The target is a CadC family transcriptional regulator from Kluyvera.

Target sequence: MDNNIKLLGYRIDNRLYYSVENKTLISLDGSEKSIPLRTTKARLLEYLLLKSGSKIITDQELLINIWDKYGLSSSSQRLWLVMRELKVILGGFNVSDDLFMRVENNGYLVDVAFVREVVEFTRKVKTGDR

Starting sequence of the 64-residue minibinder: MKWEPLEPGRFVAVRSSDEDVARVFPLAGNPNKYIIEVNGVSYFVSADDTDELLERAEEILDSQ

Predicted complex (target, then binder):
Amino acid sequence: MDNNIKLLGYRIDNRLYYSVENKTLISLDGSEKSIPLRTTKARLLEYLLLKSGSKIITDQELLINIWDKYGLSSSSQRLWLVMRELKVILGGFNVSDDLFMRVENNGYLVDVAFVREVVEFTRKVKTGDR
Amino acid sequence: MKWEPLEPGRFVAVRSSDEDVARVFPLAGNPNKYIIEVNGVSYFVSADDTDELLERAEEILDSQ
């Protein structure tokens, strides 16, 4: 079994690492910035990063997956507010506003050029060495 | 293999005379934790000192 294929989080450009386990944004650029995200923002960020690609993620898809599936009220205004707050937080790490591009009357497109999955690296185990 | 500073908070491990490059990003507020990028792939690693960190970078490069 290959234990070095385990997704731990996401690196966004050369600016930050998002730990899925800890729900925390961690600077990679020498600053001391580290910001834990509250549940809705973490859920939104993780969904966008997981679905990153050439496909538009629609507003309805986001309303369902971030709010409705958890028994929470959803609205386009609520989505817009949480997205804006998330973009402000990411901007504090000097992440480009172009990471999540608004597609009017539809949804959002994630620019995959900025996103890299981060996996655990494990050494190969030597047999018979003990 | 040599460490050469690329940018503040980042290091490059270069093997032989060429293009074997590992880019290292220390995690803010997380001592001994790093992301190492090799050939566009990012790996989370732990290292207790610079020698161990370089060894981890070499292991990743050799795994390519």
């Amino acid at each position: 079994m290959d234990n070095n294929i385990k997704l731990l989080g996401y690196r966004i450009d050369n600016r930050l690492y998002y730990s899925v386990e800890n729900k925390t944004l961690i600077s990679l650029d020498g600053s001391e910035k580290s910001i834990p995200l509250r549940t809705t923002k973490a859920r939104l960020l993780e969904y966008l990063l997981l679905k990153s690609g050439s496909k538009i993620i629609t507003d309805q898809e986001l309303l369902i997956n971030i709010w409705d599936k958890y028994g929470l009220s959803s609205s386009s205004q609520r989505l817009w507010l949480v997205m804006r707050e998330l973009k402000v937080i990411l901007g504090g790490f000097n992440v480009s506003d172009d990471l999540f591009m608004r597609v009017e009357n539809n949804g959002y497109l994630v620019d995959v050029a900025f996103v890299r999955e981060v996996v655990e690296f494990t050494r190969k185990v030597k047999t018979g060495d003990r | 293999m040599k460490w050469e500073p690329l940018e503040p908070g980042r290091f490059v491990a270069v093997r032989s005379s060429d293009e074997d490059v590992a880019r290292v990003f220390p995690l803010a507020g997380n001592p001994n934790k790093y992301i190492i990028e090799v050939n566009g792939v990012s790996y989370f690693v732990s290292a207790d000192d610079t020698d161990e960190l370089l060894e981890r970078a070499e292991e990743i490069l050799d795994s390519q």

All structures and binding outcomes described here are computed predictions, and none comes from an experiment.

## Step 1: P26A, S42N

The replacements P26A and S42N are together predicted to be advantageous, and the variant becomes the parent sequence. Binder N42 on strand 5 does what serine does: it hydrogen-bonds to target R11, rests against V118 and pairs with the V119 backbone. Binder position 26 only grazes target S27 and L28 in either form. An unfavorable approach between binder R10 and target R15 disappears, but contacts at the replaced positions do not explain the gain.

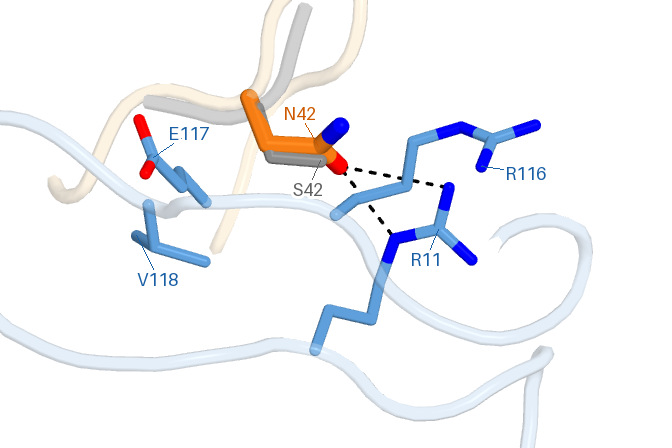
S42N with target R11, R116, E117 and V118, showing the old side chain in gray, the new one in orange and target residues in blue. Here and below, any dashes link polar atoms that lie close in one sampled model; the text counts only contacts that most of the models share.

## Step 2: E37L, N42V, E59Q

Combining E37L, N42V and E59Q is predicted to be severely damaging. No reliable binding mode emerges. In the parent sequence, E37 forms a salt bridge with target R11, N42 hydrogen-bonds to the same arginine, and E59 on the helix lies against target F121. Leucine and valine side chains offer R11 no polar partner, which may account for the loss.

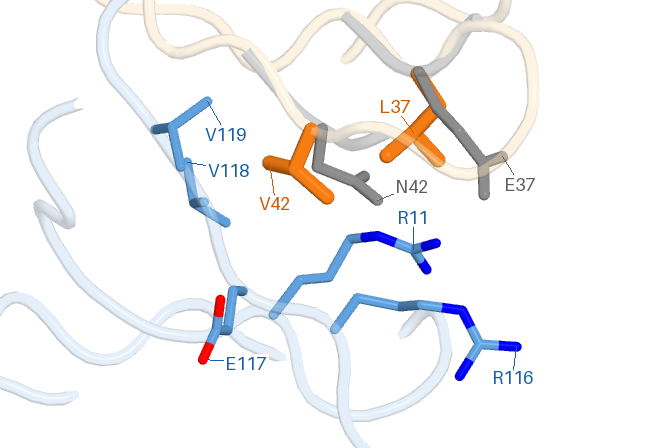
N42V and E37L, laid onto the earlier design's pose, with target R11, V118 and V119.

## Step 3: L27D, I35Y, F44M

The prediction for L27D, I35Y and F44M is strongly damaging, and the binder cannot be placed with confidence. The original residues cover a largely hydrophobic target surface: binder L27 meets Y17, I26 and L28, binder I35 meets Y17, L28 and V118, and binder F44 meets L8 and Y17. Burying an aspartate there is probably costly, although either accompanying replacement could also spoil the fit.

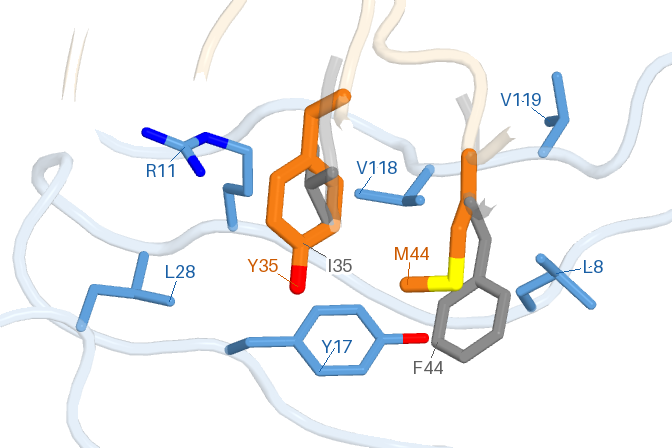
F44M and I35Y with target L8, Y17, L28 and V118.

## Step 4: F25Q, I35Y

Pairing F25Q with I35Y is predicted to be highly damaging. The bound arrangement becomes uncertain. In the parent sequence, F25 on strand 3 lies across target R11, N14 and L28, sharing L28 with binder I35. Glutamine gives up a broad nonpolar face, while tyrosine brings bulk and a hydroxyl to an aliphatic position, so either may disturb the cluster.

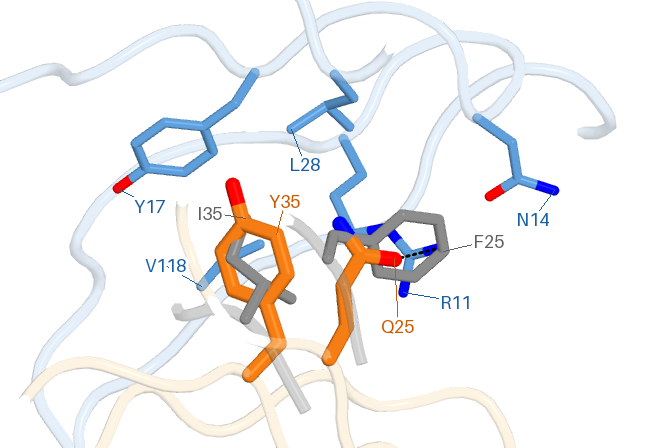
I35Y and F25Q with target R11, N14, Y17, L28 and V118.

## Step 5: R10N, R23Q, E37W

R10N, R23Q and E37W are jointly predicted to be very damaging. Binder position 10 loses its contact with target N14, and position 23 gives up a hydrogen bond to that residue. Binder W37 merely brushes target R11, where glutamate forms a salt bridge. These losses apparently outweigh any relief from removing the positive charge of binder R23 near target R11.

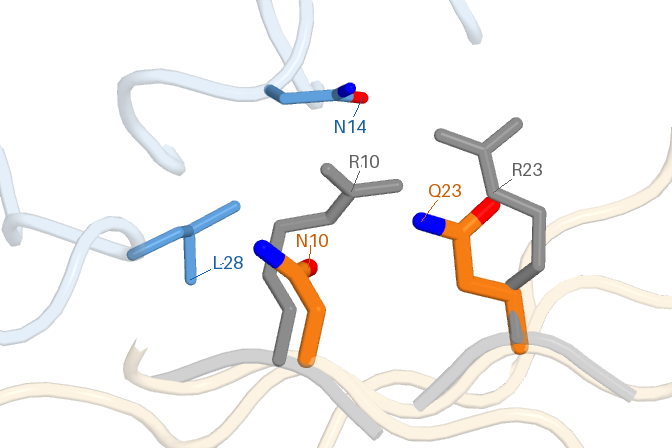
R10N and R23Q with target N14 and L28.

## Step 6: F25L, A28E

With F25L and A28E, the predicted effect is severely damaging. Binder L25 retains target R11 and L28 but no longer reaches N14. In the binder loop, E28 keeps the backbone hydrogen bond to target S27 while its packing shifts from target E32 to L28 and G30, and binder N30 settles against target I26. Loss of the ring and a new carboxylate near acidic target D29 and E32 are both plausible causes.

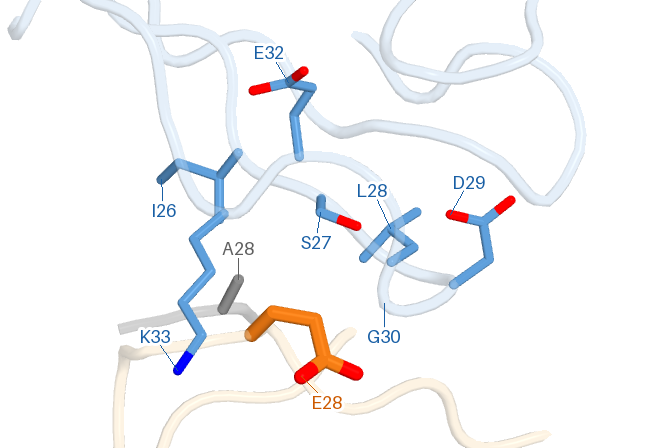
A28E with target S27, L28, D29, G30 and E32.

## Step 7: A26K, N30S, E37I

Introducing A26K, N30S and E37I is predicted to be strongly damaging, leaving no dependable model of the complex. Binder A26 and N30 make only glancing contacts in the parent sequence, whereas E37 pairs with target R11. Every variant lacking this glutamate so far fares badly, which suggests that the salt bridge matters, though each carries other replacements.

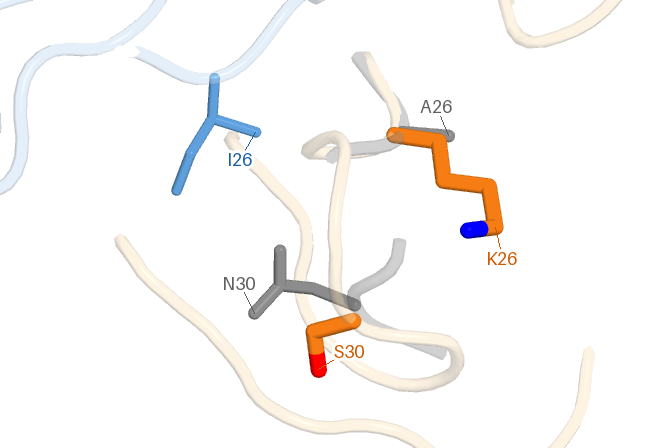
A26K and N30S, superimposed on the earlier design's pose, with target I26.

## Step 8: P8S, R10H, I35F

The set P8S, R10H and I35F is predicted to be highly damaging. Its placement on the target is unresolved. In the parent sequence, P8 skims the target loop from L28 to G30, and R10 leans on target N14. Phenylalanine preserves hydrophobicity at binder position 35, so any penalty there probably reflects size or shape. Removing the proline may also loosen the binder loop.

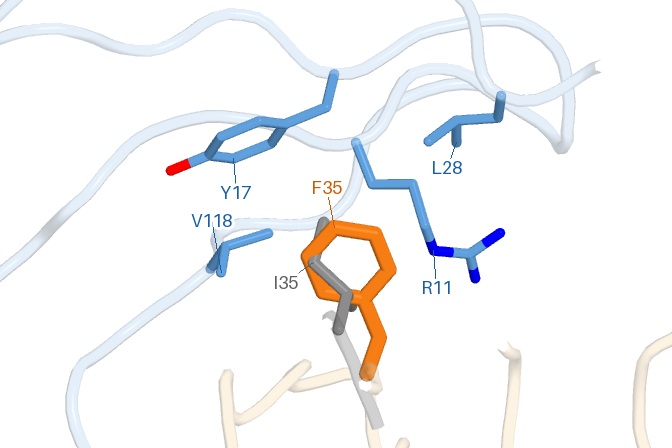
I35F with target R11, Y17, L28 and V118.

## Step 9: R10Q, F44L, S46T

R10Q, F44L and S46T are jointly predicted to be advantageous, and all enter the parent sequence. Where arginine simply rests on target N14, binder Q10 hydrogen-bonds to the backbone of target N14 and L28, a role well suited to an amide. Binder L44 loses target Y17 but keeps the L8 contact and the backbone pairing with V119. Position 46 has no persistent target contact before or after. The new hydrogen bonds are a likely, though not isolated, source of the gain.

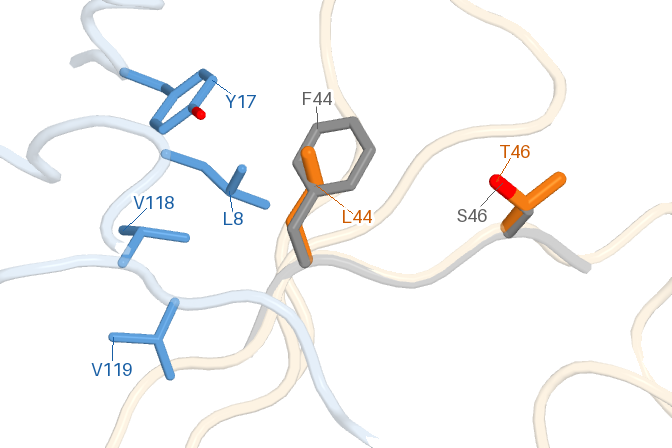
F44L and S46T with target L8, Y17, V118 and V119.

## Step 10: R23M

On its own, R23M is predicted to be tolerated, with essentially no change, and it is not adopted. Binder R23 has only marginal contact with target N14 in this parent sequence, and methionine makes no lasting contact. The arginine therefore appears dispensable here.

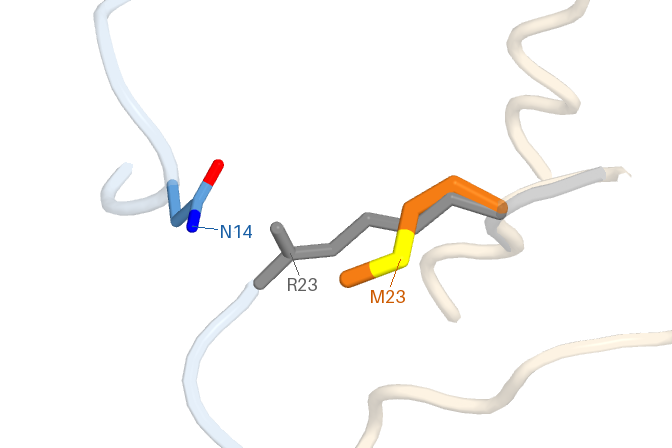
R23M with target N14.

## Step 11: V45M

The single replacement V45M is predicted to be damaging. Unlike valine, binder M45 on strand 5 reaches target F121. Packing around that ring changes, with binder R56 gaining contact while E59 and S63 lose it. The longer side chain may disturb how the helix meets F121, so an added hydrophobic contact need not help.

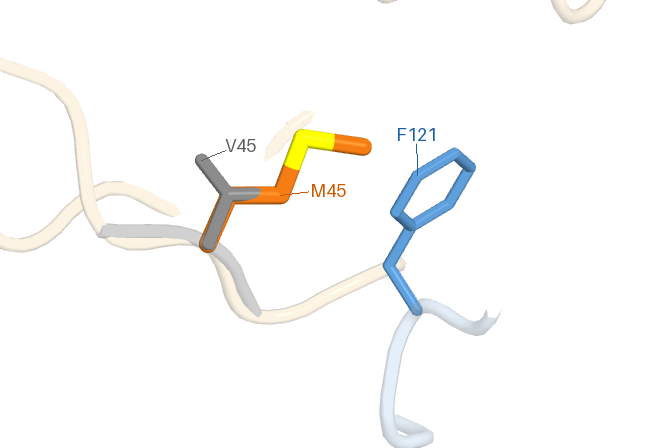
V45M with target F121.

## Step 12: F25I, L27R

Together, F25I and L27R are predicted to be severely damaging. Binder I25 retains only target R11, and binder R27 scarcely reaches target L28, abandoning Y17 and I26. The hydrogen bonds from binder Q10 also vanish, as does the backbone bond between binder A28 and target S27. Nonpolar packing at positions 25 and 27 probably holds these neighboring polar groups in register.

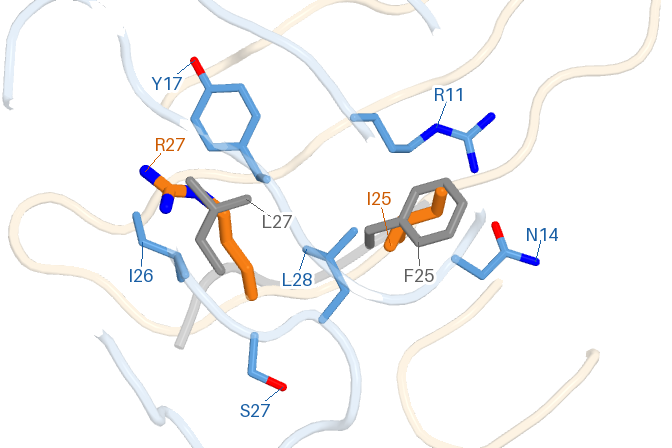
L27R and F25I with target R11, N14, Y17, I26 and L28.

## Step 13: Q10R, V45L

For Q10R with V45L, the predicted outcome is damaging. Restoring binder R10 trades the hydrogen bonds to the target N14 and L28 backbone for simple packing against N14. Binder R23 regains a hydrogen bond to target N14 but also approaches the like charge of target R11. Binder L45 makes no sustained target contact. The result supports glutamine at position 10, although an indirect effect of V45L remains possible.

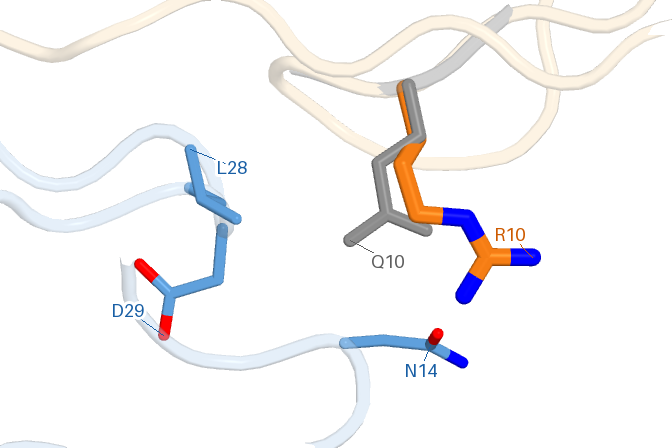
Q10R with target N14, L28 and D29.

## Step 14: W3I

On its own, W3I is predicted to be advantageous and joins the parent sequence. Neither tryptophan nor isoleucine at this position on binder strand 1 consistently touches the target, so the contacts do not explain the improvement. An effect on the binder's own fold is possible.

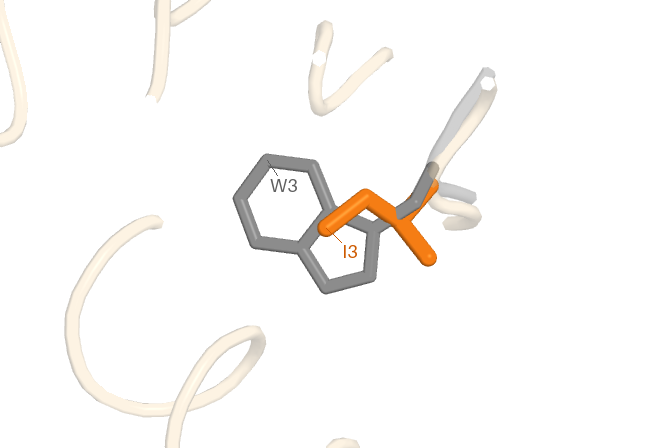
W3I, with no target residue near enough to be drawn.

## Step 15: Y34F

Y34F is predicted to be tolerated but neutral, and the parent sequence keeps tyrosine. This position on binder strand 4 does not engage the target with either ring, consistent with a hydroxyl that contributes little to the interface.

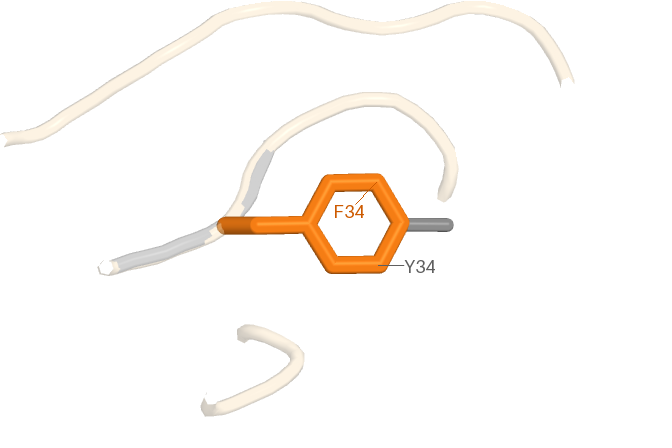
Y34F, with no target residue within drawing distance.

## Step 16: Y43L, R56Q

The combination of Y43L and R56Q is predicted to be damaging. Binder L43 still meets target V119 and F121, but binder E59 and I60 lose their hold on F121. Binder Q56 removes a like-charge approach to target R123, along with the packing against it. The helix thus seems to disengage, perhaps for lack of the aromatic ring, the long arginine side chain or both.

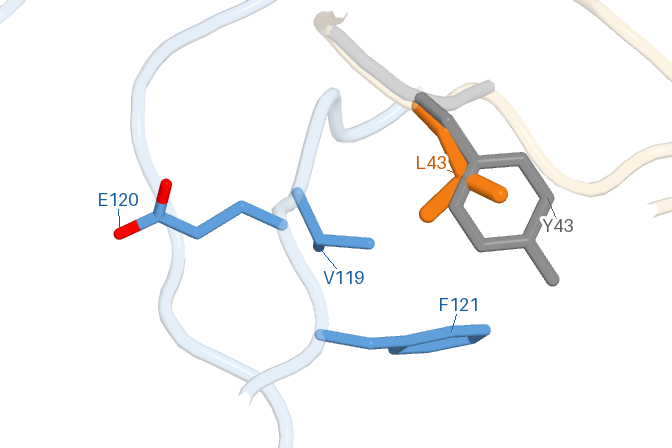
Y43L with target V119, E120 and F121.

## Step 17: Q10W, I35R, V41K

Making Q10W, I35R and V41K at once is predicted to be very damaging, and no convincing complex results. Tryptophan cannot reproduce the amide hydrogen bonding of binder Q10, and binder R35 would carry a charge onto target Y17, L28 and V118, probably an unfavorable setting. Binder V41 only grazes target V119 in the parent sequence, so the part played by lysine is unclear.

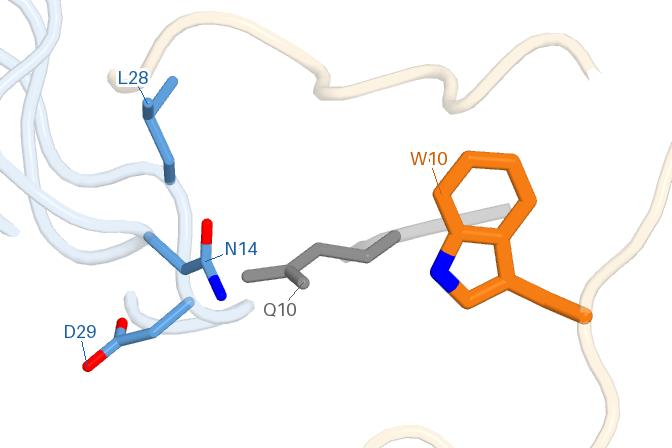
Q10W, overlaid on the earlier design's pose, with target N14, L28 and D29.

## Step 18: R23L, F25Y, I60V

R23L, F25Y and I60V are predicted to be tolerated as a group, with no clear change, and are not carried forward. Binder Y25 preserves the packing against target R11, N14 and L28 and adds a hydrogen bond to R11. Binder V60 still reaches target F121, while binder L23 loses a faint contact with target N14. Keeping the ring at position 25 may explain the tolerance, and the added bond brings no evident net benefit.

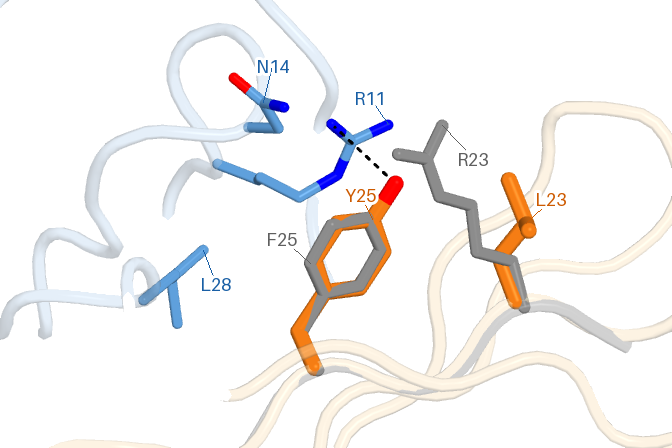
F25Y and R23L with target R11, N14 and L28.

## Final design and target preferences

The best design is the parent sequence from step 14, carrying W3I, R10Q, P26A, S42N, F44L and S46T. Relative to the start, this set is predicted to be strongly advantageous, and its interface is modelled with confidence.

Final sequence: MKIEPLEPGQFVAVRSSDEDVARVFALAGNPNKYIIEVNGVNYLVTADDTDELLERAEEILDSQ

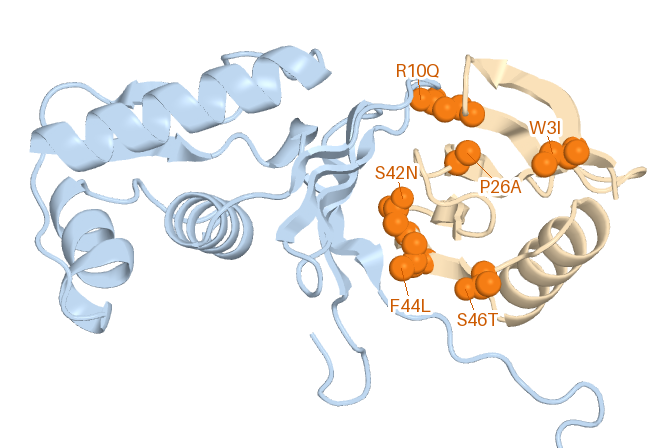
The whole final complex, with the target in pale blue, the binder in pale orange and side chains that differ from the start as orange spheres.

The predictions favor a hydrophobic center over target L8, Y17, I26, L28 and V118. On the binder, this means an aromatic ring at position 25, leucine at 27, isoleucine at 35 and leucine or phenylalanine at 44. Around it, they favor glutamate at 37 and a small hydrogen-bonding residue at 42 for target R11, with glutamine at 10 for the target N14 and L28 backbone. Main-chain hydrogen bonds join binder positions 42 and 44 to target V119, binder A28 to target S27 and binder P8 to target G30. Binder Y43, E59 and an aliphatic residue at 60 cover target F121, while binder R56 lies against target R123. Away from the interface, isoleucine is preferred to tryptophan at binder position 3.

The predictions disfavor binder variants with a charge at 27 or 35, an aromatic ring at 35, glutamate at 28 or a longer side chain at 45, as well as those lacking E37 or the ring at 25 or 43. Most of these preferences are inferred from combined replacements, so individual contributions remain uncertain.